Reshaping a minibinder against a DUF5348 protein

The starting design is a 67-residue minibinder with two helices, rich in glutamine, lysine and arginine. It has no clear seat on its target, a DUF5348 domain-containing protein from Bacillota, since modelling cannot place it with confidence. Every structure and every outcome described here is a computer prediction, not a measurement.

Target sequence: MSRIIYQGQLDGEFEGFDDEQIFKMSNGTYWIQAHYKYWYHYAYRPEAIITEEHGRYYLSVANEKIEVRKLNTAIETKINGEFKGWEGETSYVLMNGQKWKQAEYKYEYKYEYSPDVVIYEGFSGTYMHVAGTKVKVKRIK

Starting binder: NQIQQYIKQLQRLIQQMQKILMKMAGTSSYKEKKKLKRKYHKVLREYHRTMRKLQEAQEQQQKKQQQ

Modelled complex:
């Protein structure tokens, strides 16, 4: 028997499942995939349901379902200015005054002006999720 | 400006998708086609996100021009 924890819209773009995807519900809660599952899908603000079954949580969108865990997010803010991706040692100043530096080897170009940022404790460290990218980071101011 | 940056990004993403589709058409390997299809989906996700951001930027610019 499952219990509904949340039923409503997923906030922003939903891009299906992949590895360690995070999802924000319109009530402000964040959830992360508990395990890898690949499924391509795109929808903007789709209906989403979070259910609980025997202490485990599941996200359902568009007739696909995956186990998730609730994230206790530490920081929710925006890039102060332009986001242009990651070049190995890239750092960004955030609208909350903090500065964070890339802490893993990754090269990826993307452009977005003042995108939303989520900084959270993932499964293997501190991560920044921004503009569809996820990179391990470390605070430097 | 932001709109020009989004348009350039869309043009690049369209070119990337076209290249991937050409590679898929030219390979007979099931394993390679599956890998290319997944790569195509990643570019397509970026395309949709960028289109949304462009639309938002254009709407905001249009609103300011009506003042």
């Amino acid at each position: 028997m499952s219990r509904i924890i949340y039923q409503g819209q997923l906030d922003g773009e939903f891009e299906g499942f992949d590895d360690e995807q995070i999802f924000k519900m319109s009530n402000g809660t964040y959830w992360i995939q508990a395990h890898y599952k690949y499924w391509y899908h795109y929808a903007y603000r789709p209906e989403a349901i979070i259910t609980e079954e025997h202490g485990r949580y599941y996200l359902s969108v568009a007739n696909e379902k995956i186990e998730v865990r609730k994230l206790n997010t530490a920081i929710e803010t925006k890039i102060n200015g332009e986001f242009k991706g990651w070049e190995g040692e890239t750092s960004y100043v955030l609208m909350n005054g903090q500065k964070w530096k890339q802490a893993e080897y990754k090269y990826e170009y993307k452009y977005e002006y003042s995108p939303d940022v989520v900084i959270y404790e993932g499964f293997s460290g501190t991560y920044m999720h921004v503009a569809g990218t996820k990179v391990k980071v470390k605070r430097i101011k | 400006n932001q709109i020009q940056q989004y348009i350039k990004q869309l043009q690049r993403l369209i070119q990337q998708m076209q290249k991937i589709l050409m590679k898929m058409a030219g390979t007979s390997s099931y394993k390679e086609k599956k890998k290319l299809k997944r790569k195509y989906h990643k570019v397509l996700r970026e395309y949709h996100r960028t289109m949304r951001k462009l639309q938002e930027a254009q709407e905001q610019q249009q609103k300011k021009q009506q003042q």

Each variant makes one or more swaps in the running best and is then compared with it.

1. Here's my read on E56D: probably a gain in predicted affinity. The swap shortens an acidic side chain in the binder's second helix by one carbon. The design can now be placed on the target, but Asp56 makes no lasting contact there, so the contacts don't explain the gain. This variant becomes the running best.

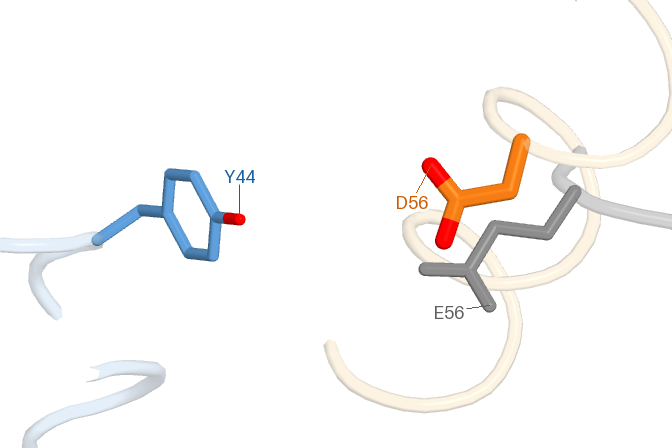
The E56D swap near target Tyr44, with the old side chain in gray, the new one in orange and the target in blue. Each close-up shows one of several predicted models, with close polar atoms joined by dashes; the discussion ignores those that don't recur across predictions.

2. Q2P and Q9Y together vs. the running best: advantage to the variant in predicted binding. Neither glutamine had a steady partner. Now Pro2, in the binder's opening loop, rests on target Tyr113, while Tyr9, in the first helix, lies against target Tyr109, Lys110 and Tyr111. Binder Gln5 and Tyr6 join in at target Tyr111, and Tyr6 also reaches Glu112. The second helix loses a contact with target Tyr38, and its Glu46 is no longer uncomfortably near target Glu112. Rings plausibly suit this tyrosine-rich loop because they cover broad, flat surfaces, though this variant can't divide the credit. Both swaps carry forward.

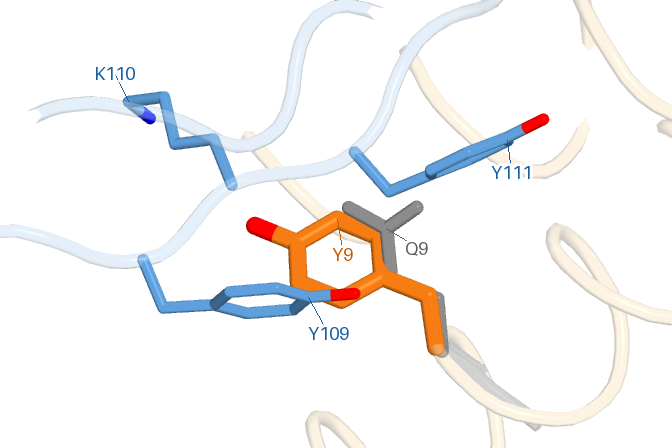
Q9Y beside target Tyr109, Lys110 and Tyr111, with the old binder overlaid on the new pose.

3. In the presence of R49F, predicted binding to the target appears diminished. Arg49, in the binder's second helix, formed a salt bridge with target Glu15 and leaned on Ala131. Phenylalanine gives up both and only lies against target Glu112. An uncharged ring is likely a poor partner for this acidic area, so Arg49 stays.

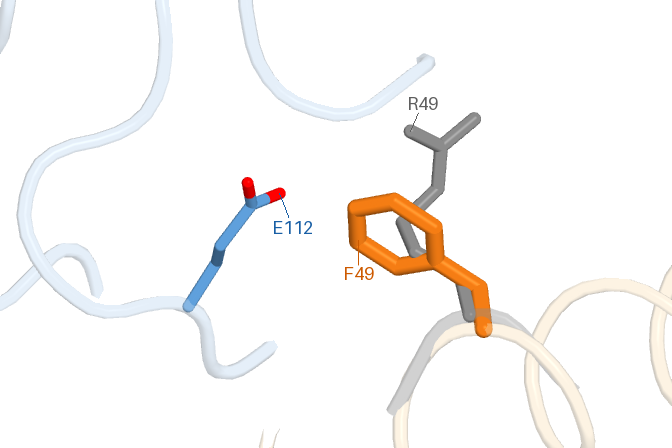
R49F next to target Glu112, with the old binder superimposed on the new pose.

4. Predicted binding strength for the R49K variant seems level with the running best. Lysine also lets go of target Glu15 and Ala131, but it finds a replacement salt bridge with Glu112 and rests against Glu13. Binder Tyr6 adds packing with target Tyr113. Taken with the phenylalanine result, this suggests that position 49 needs a positive charge, and that more than one glutamate can serve as its partner. The running best is unchanged.

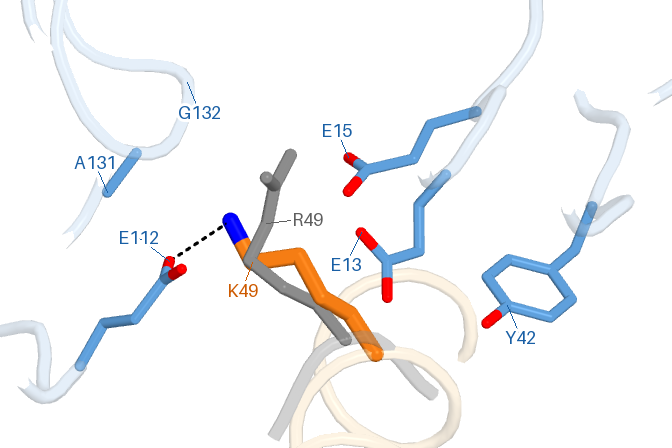
R49K among target Glu13, Glu15, Tyr42, Glu112, Ala131 and Gly132.

5. My read on Y9L is that it probably brings a large loss in predicted affinity. Binder Tyr9 spanned target Tyr109, Lys110 and Tyr111, whereas leucine only grazes Tyr111. Being hydrophobic is evidently not enough here: a shorter, branched side chain seems unable to cover what the flat ring does. Tyr9 stays.

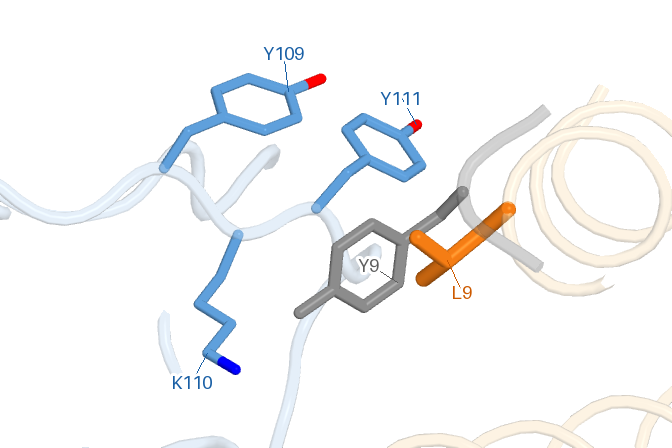
Y9L facing target Tyr109, Lys110 and Tyr111.

6. Y9G vs. the running best: the predicted advantage goes to the running best. Glycine has no side chain to offer the target loop, and the damage spreads. Binder Pro2 leaves target Tyr113, and Tyr6 loses both its packing on Tyr111 and its hydrogen bond to the Tyr113 backbone. Binder His41 picks up target Tyr38. I infer that Tyr9 helps hold its neighbours in place, though the contacts don't explain why glycine costs less than leucine. The swap is dropped.

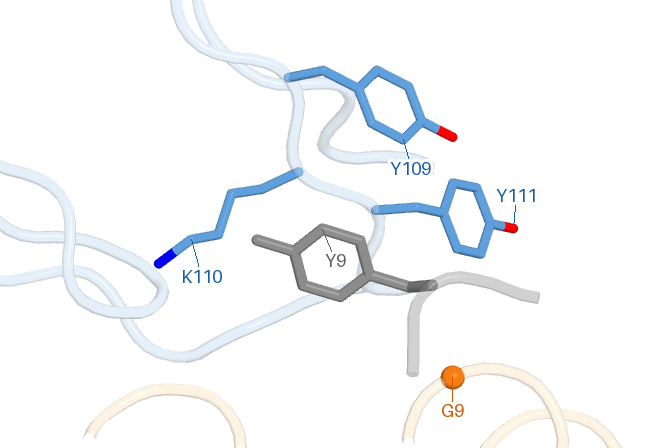
Y9G alongside target Tyr109, Lys110 and Tyr111.

7. With Y6R, K42F and L44I present, predicted binding appears sharply diminished. The variant can no longer be placed reliably. Binder Tyr6 had lain against target Tyr111 and Glu112 and hydrogen-bonded to the backbone of Tyr113. In the second helix, Lys42 only brushed target Asp18, and Leu44 only brushed Tyr40. With the most to lose, Tyr6 is the natural suspect, but the three swaps can't be separated. None is kept.

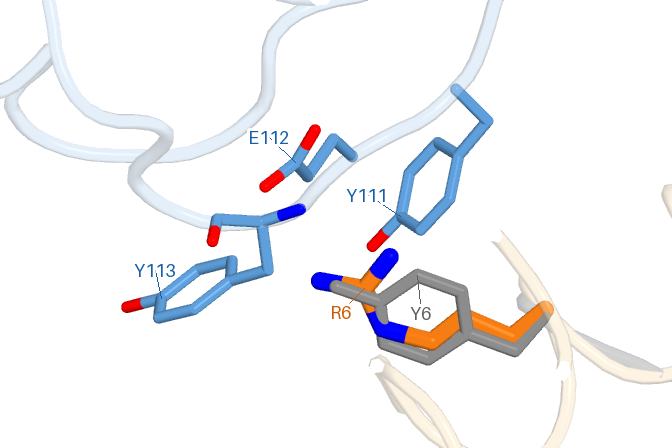
Y6R near target Tyr111, Glu112 and Tyr113, with the variant overlaid on the earlier design's pose.

8. For the variant with P2Q, Y9Q and G26A, modelled binding strength seems lower than for the running best. Restoring the two original glutamines removes the contacts those positions made with the target's loop from Tyr109 to Tyr113. Binder Gln5 and Tyr6 lose their packing there too. Position 26, in the first helix, has no steady partner either way. The second helix gains contacts with target Tyr38, Tyr40 and Glu108, but these apparently can't make up for the first helix's losses. The running best stands.

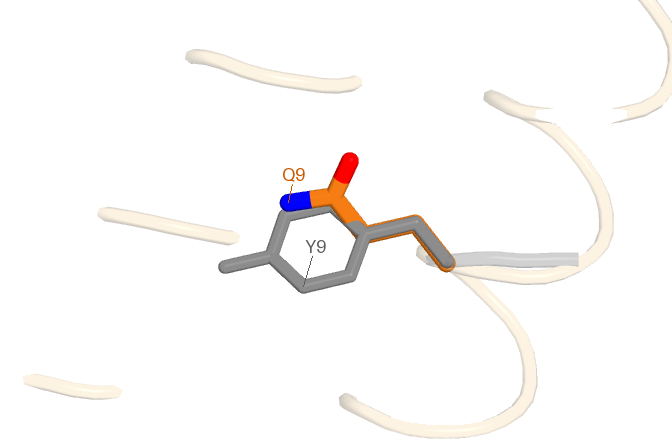
Y9Q, with the old binder laid over the new pose and no target residue near enough to draw.

9. Here's how I read Y6L with Y9Q: probably a loss in predicted affinity. Both of these first-helix tyrosines give way to side chains with no lasting hold on the target. Binder Pro2, Gln5 and Arg12 also come away from target Tyr113, Tyr111 and Tyr109, respectively. The second helix gains contacts with target Tyr38 and Glu108, but its Glu46 ends up near the like-charged target Glu112. The pair of rings seems to anchor this whole end of the binder, and both stay.

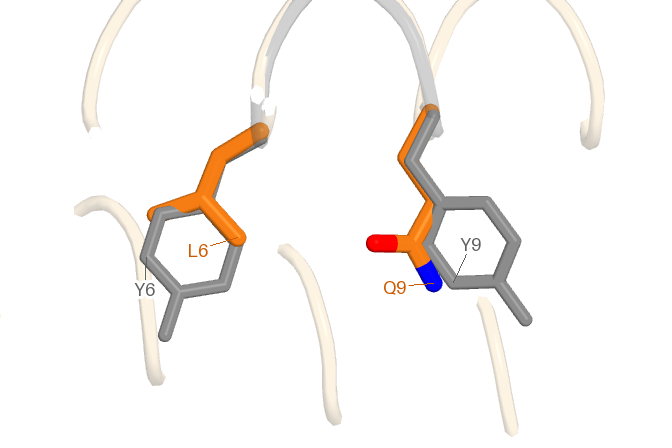
Y6L and Y9Q, with the old binder overlaid on the new pose and no target residue within drawing range.

10. Q5K vs. the running best: a tie in predicted binding. Binder Gln5 rests on target Tyr111. Lysine keeps that contact and adds packing and a salt bridge with target Glu82, but it also brings its charge close to target Lys84. The attraction and repulsion may cancel, which is a good reason to check a prospective partner's neighbours. Gln5 remains.

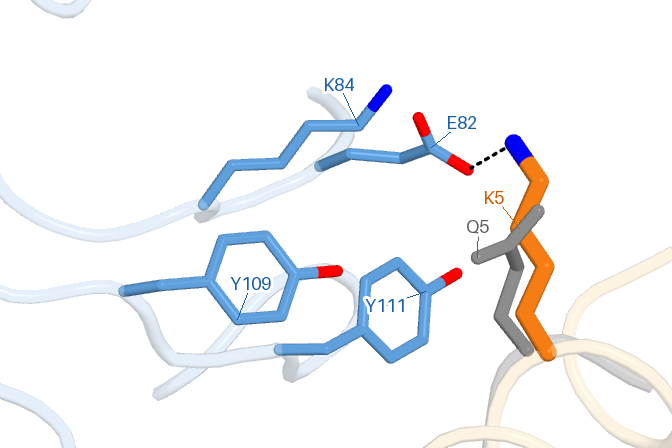
Q5K among target Glu82, Lys84, Tyr109 and Tyr111.

11. In the presence of H48K, predicted binding appears enhanced. His48, in the binder's second helix, sat against target Tyr42. Lysine has no steady partner, but the pose shifts. Binder Arg45 takes up packing on Tyr42, while binder Arg38 now hydrogen-bonds to target Tyr38 instead of lying against it, and rests on Tyr40. Binder His41 and Glu46 lose their packing on target Tyr40 and Lys110, respectively. The benefit is probably indirect, coming from the reseated helix or from extra positive charge near an acidic surface. This is the new running best.

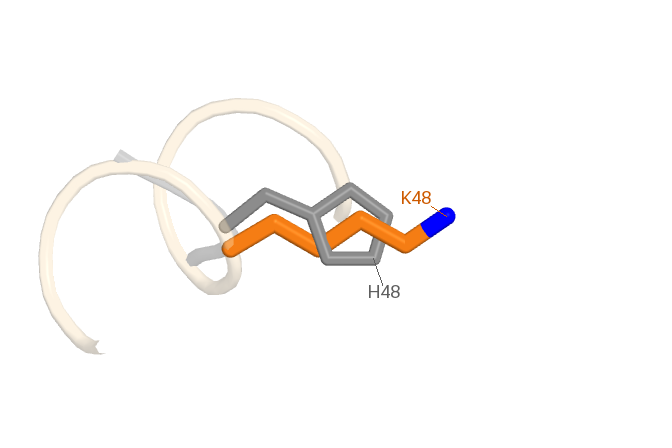
H48K, with the old binder superimposed on the new pose and no target residue close enough to show.

12. Predicted binding strength for the Y9M variant seems far lower than for the running best. Binder Tyr9 was still covering target Tyr109, Lys110 and Tyr111, and with methionine no dependable pose emerges. Methionine is long and hydrophobic, but also flexible and without a ring. Together with the leucine and glycine results, this points to a need for a broad aromatic face. Tyr9 is retained.

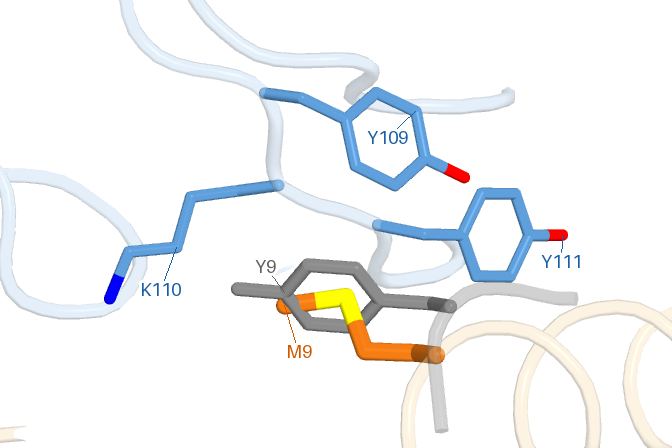
Y9M by target Tyr109, Lys110 and Tyr111.

13. My read on Q5L, R45H and K53N together: probably a drop in predicted affinity. Leu5 lies on target Tyr111 just as glutamine did. In the second helix, His45 still meets target Tyr42, but it trades arginine's salt bridge to Glu15 for a hydrogen bond and packing, and loses a hydrogen bond to Tyr40. Asn53 touches target Glu112 without lysine's salt bridge. Binder Arg38 moves from target Tyr40 to Tyr38, and His41 settles on Tyr40. Removing positive charge opposite the glutamates is the likeliest cost, although no swap is isolated. All three are discarded.

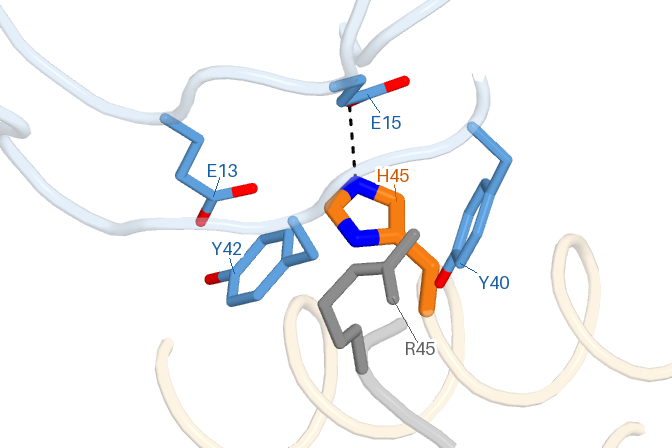
R45H among target Glu13, Glu15, Tyr40 and Tyr42.

14. Y6F vs. the running best: advantage to the running best in modelled binding. This swap removes only a hydroxyl group. Phe6 still lies on target Tyr111, but the contact with Glu112 and the hydrogen bond to the Tyr113 backbone disappear. The hydroxyl probably pins the ring in position, so an aromatic ring alone does only part of the job. Tyr6 stays.

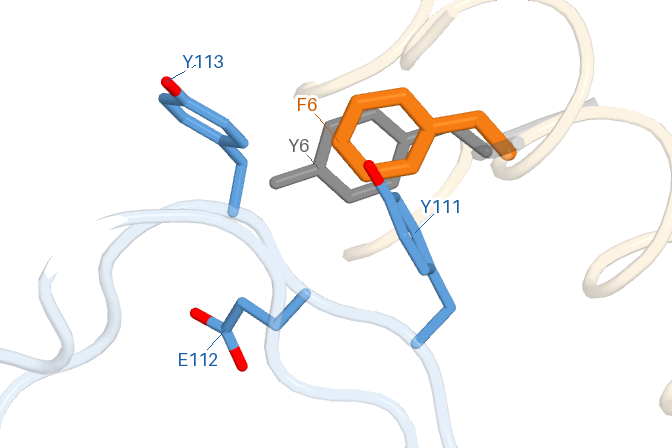
Y6F beside target Tyr111, Glu112 and Tyr113.

15. With K42E, E46S and K53R in the second helix, predicted binding appears enhanced. Lys42 only skimmed target Glu15 and Tyr40, and Glu42 has no steady partner. Ser46 replaces a salt bridge to target Lys110 with a hydrogen bond. Arg53 keeps lysine's packing and salt bridge with target Glu112 and also pairs with Glu13, which plausibly reflects arginine's wider charged tip. Binder Arg38 moves its hydrogen bond to target Tyr36 and its packing to Tyr38, His41 rests on Tyr40, and Arg45 loses its salt bridge to Glu15. The credit belongs to the set, and all three swaps carry forward.

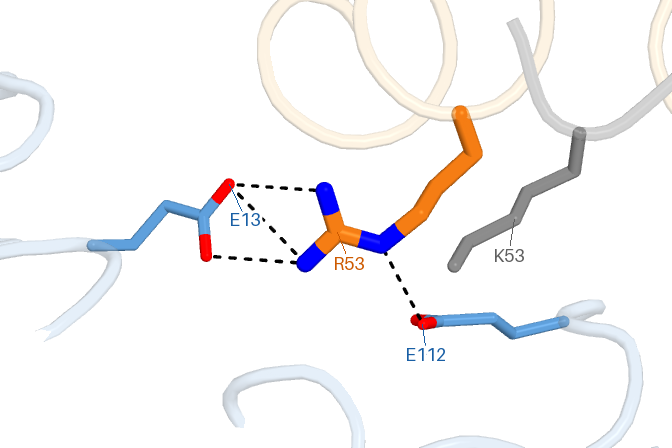
K53R with target Glu13 and Glu112.

16. For the variant with R38Y, R45I and R49I, predicted binding strength seems far below the running best. Binder Arg38 had paired with target Asp18 and engaged Tyr36 and Tyr38. Arg45 lay along target Glu15 and Tyr40, and Arg49 formed salt bridges with Glu13 and Glu112 while leaning on Ala131. With all three replaced, the model finds no convincing placement. Their separate shares are unknown, but uncharged, largely hydrophobic side chains seem ill suited to this acidic surface. The arginines stay.

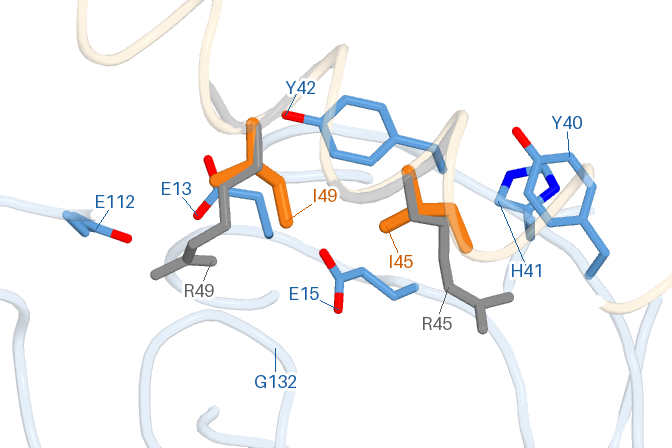
R49I and R45I near target Glu13, Glu15, Tyr40, Tyr42 and Glu112, with the variant overlaid on the earlier design's pose.

The best design overall is variant 15, which carries Q2P, Q9Y, K42E, E46S, H48K, K53R and E56D. It is predicted to bind far better than the starting design, and its interface is modelled with confidence.

Final binder: NPIQQYIKYLQRLIQQMQKILMKMAGTSSYKEKKKLKRKYHEVLRSYKRTMRRLQDAQEQQQKKQQQ

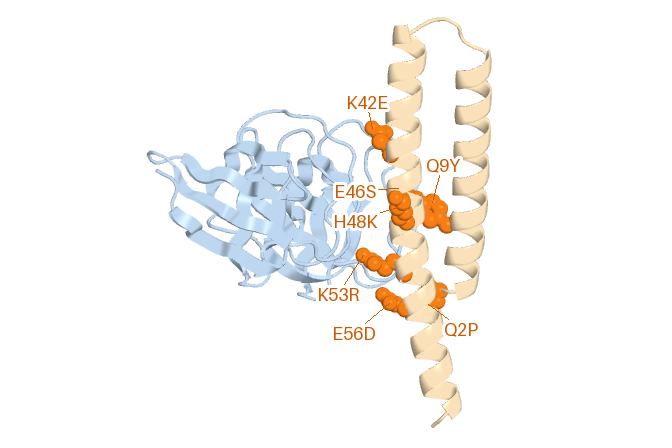
The final complex, with the target in pale blue, the binder in pale orange and side chains that differ from the start as orange spheres.

So what does this target want? On the binder's first helix, the predictions favor aromatic side chains facing the target loop from Tyr109 to Tyr113. Position 9 does best as tyrosine, spread across Tyr109, Lys110 and Tyr111. Position 6 wants tyrosine too, with its hydroxyl apparently reaching the Tyr113 backbone. Binder Pro2, Gln5 and Arg12 pack around this pair, and position 5 tolerates lysine.

On the second helix, the predictions favor long, positively charged side chains. Binder Arg49, Arg52 and Arg53 all pair with target Glu13, Arg49 and Arg53 also reach Glu112, and Arg38 meets Asp18. Lysine serves about as well at position 49. Binder His41, Leu44, Arg45 and Lys48 gather around target Tyr40, with Lys48 also resting on Tyr42 in the final model, while Ser46 hydrogen-bonds to target Lys110.

The predictions argue against trading Tyr9 for a side chain without a ring, taking the hydroxyl off Tyr6, or putting uncharged residues in place of the basic ones that face the target's acids.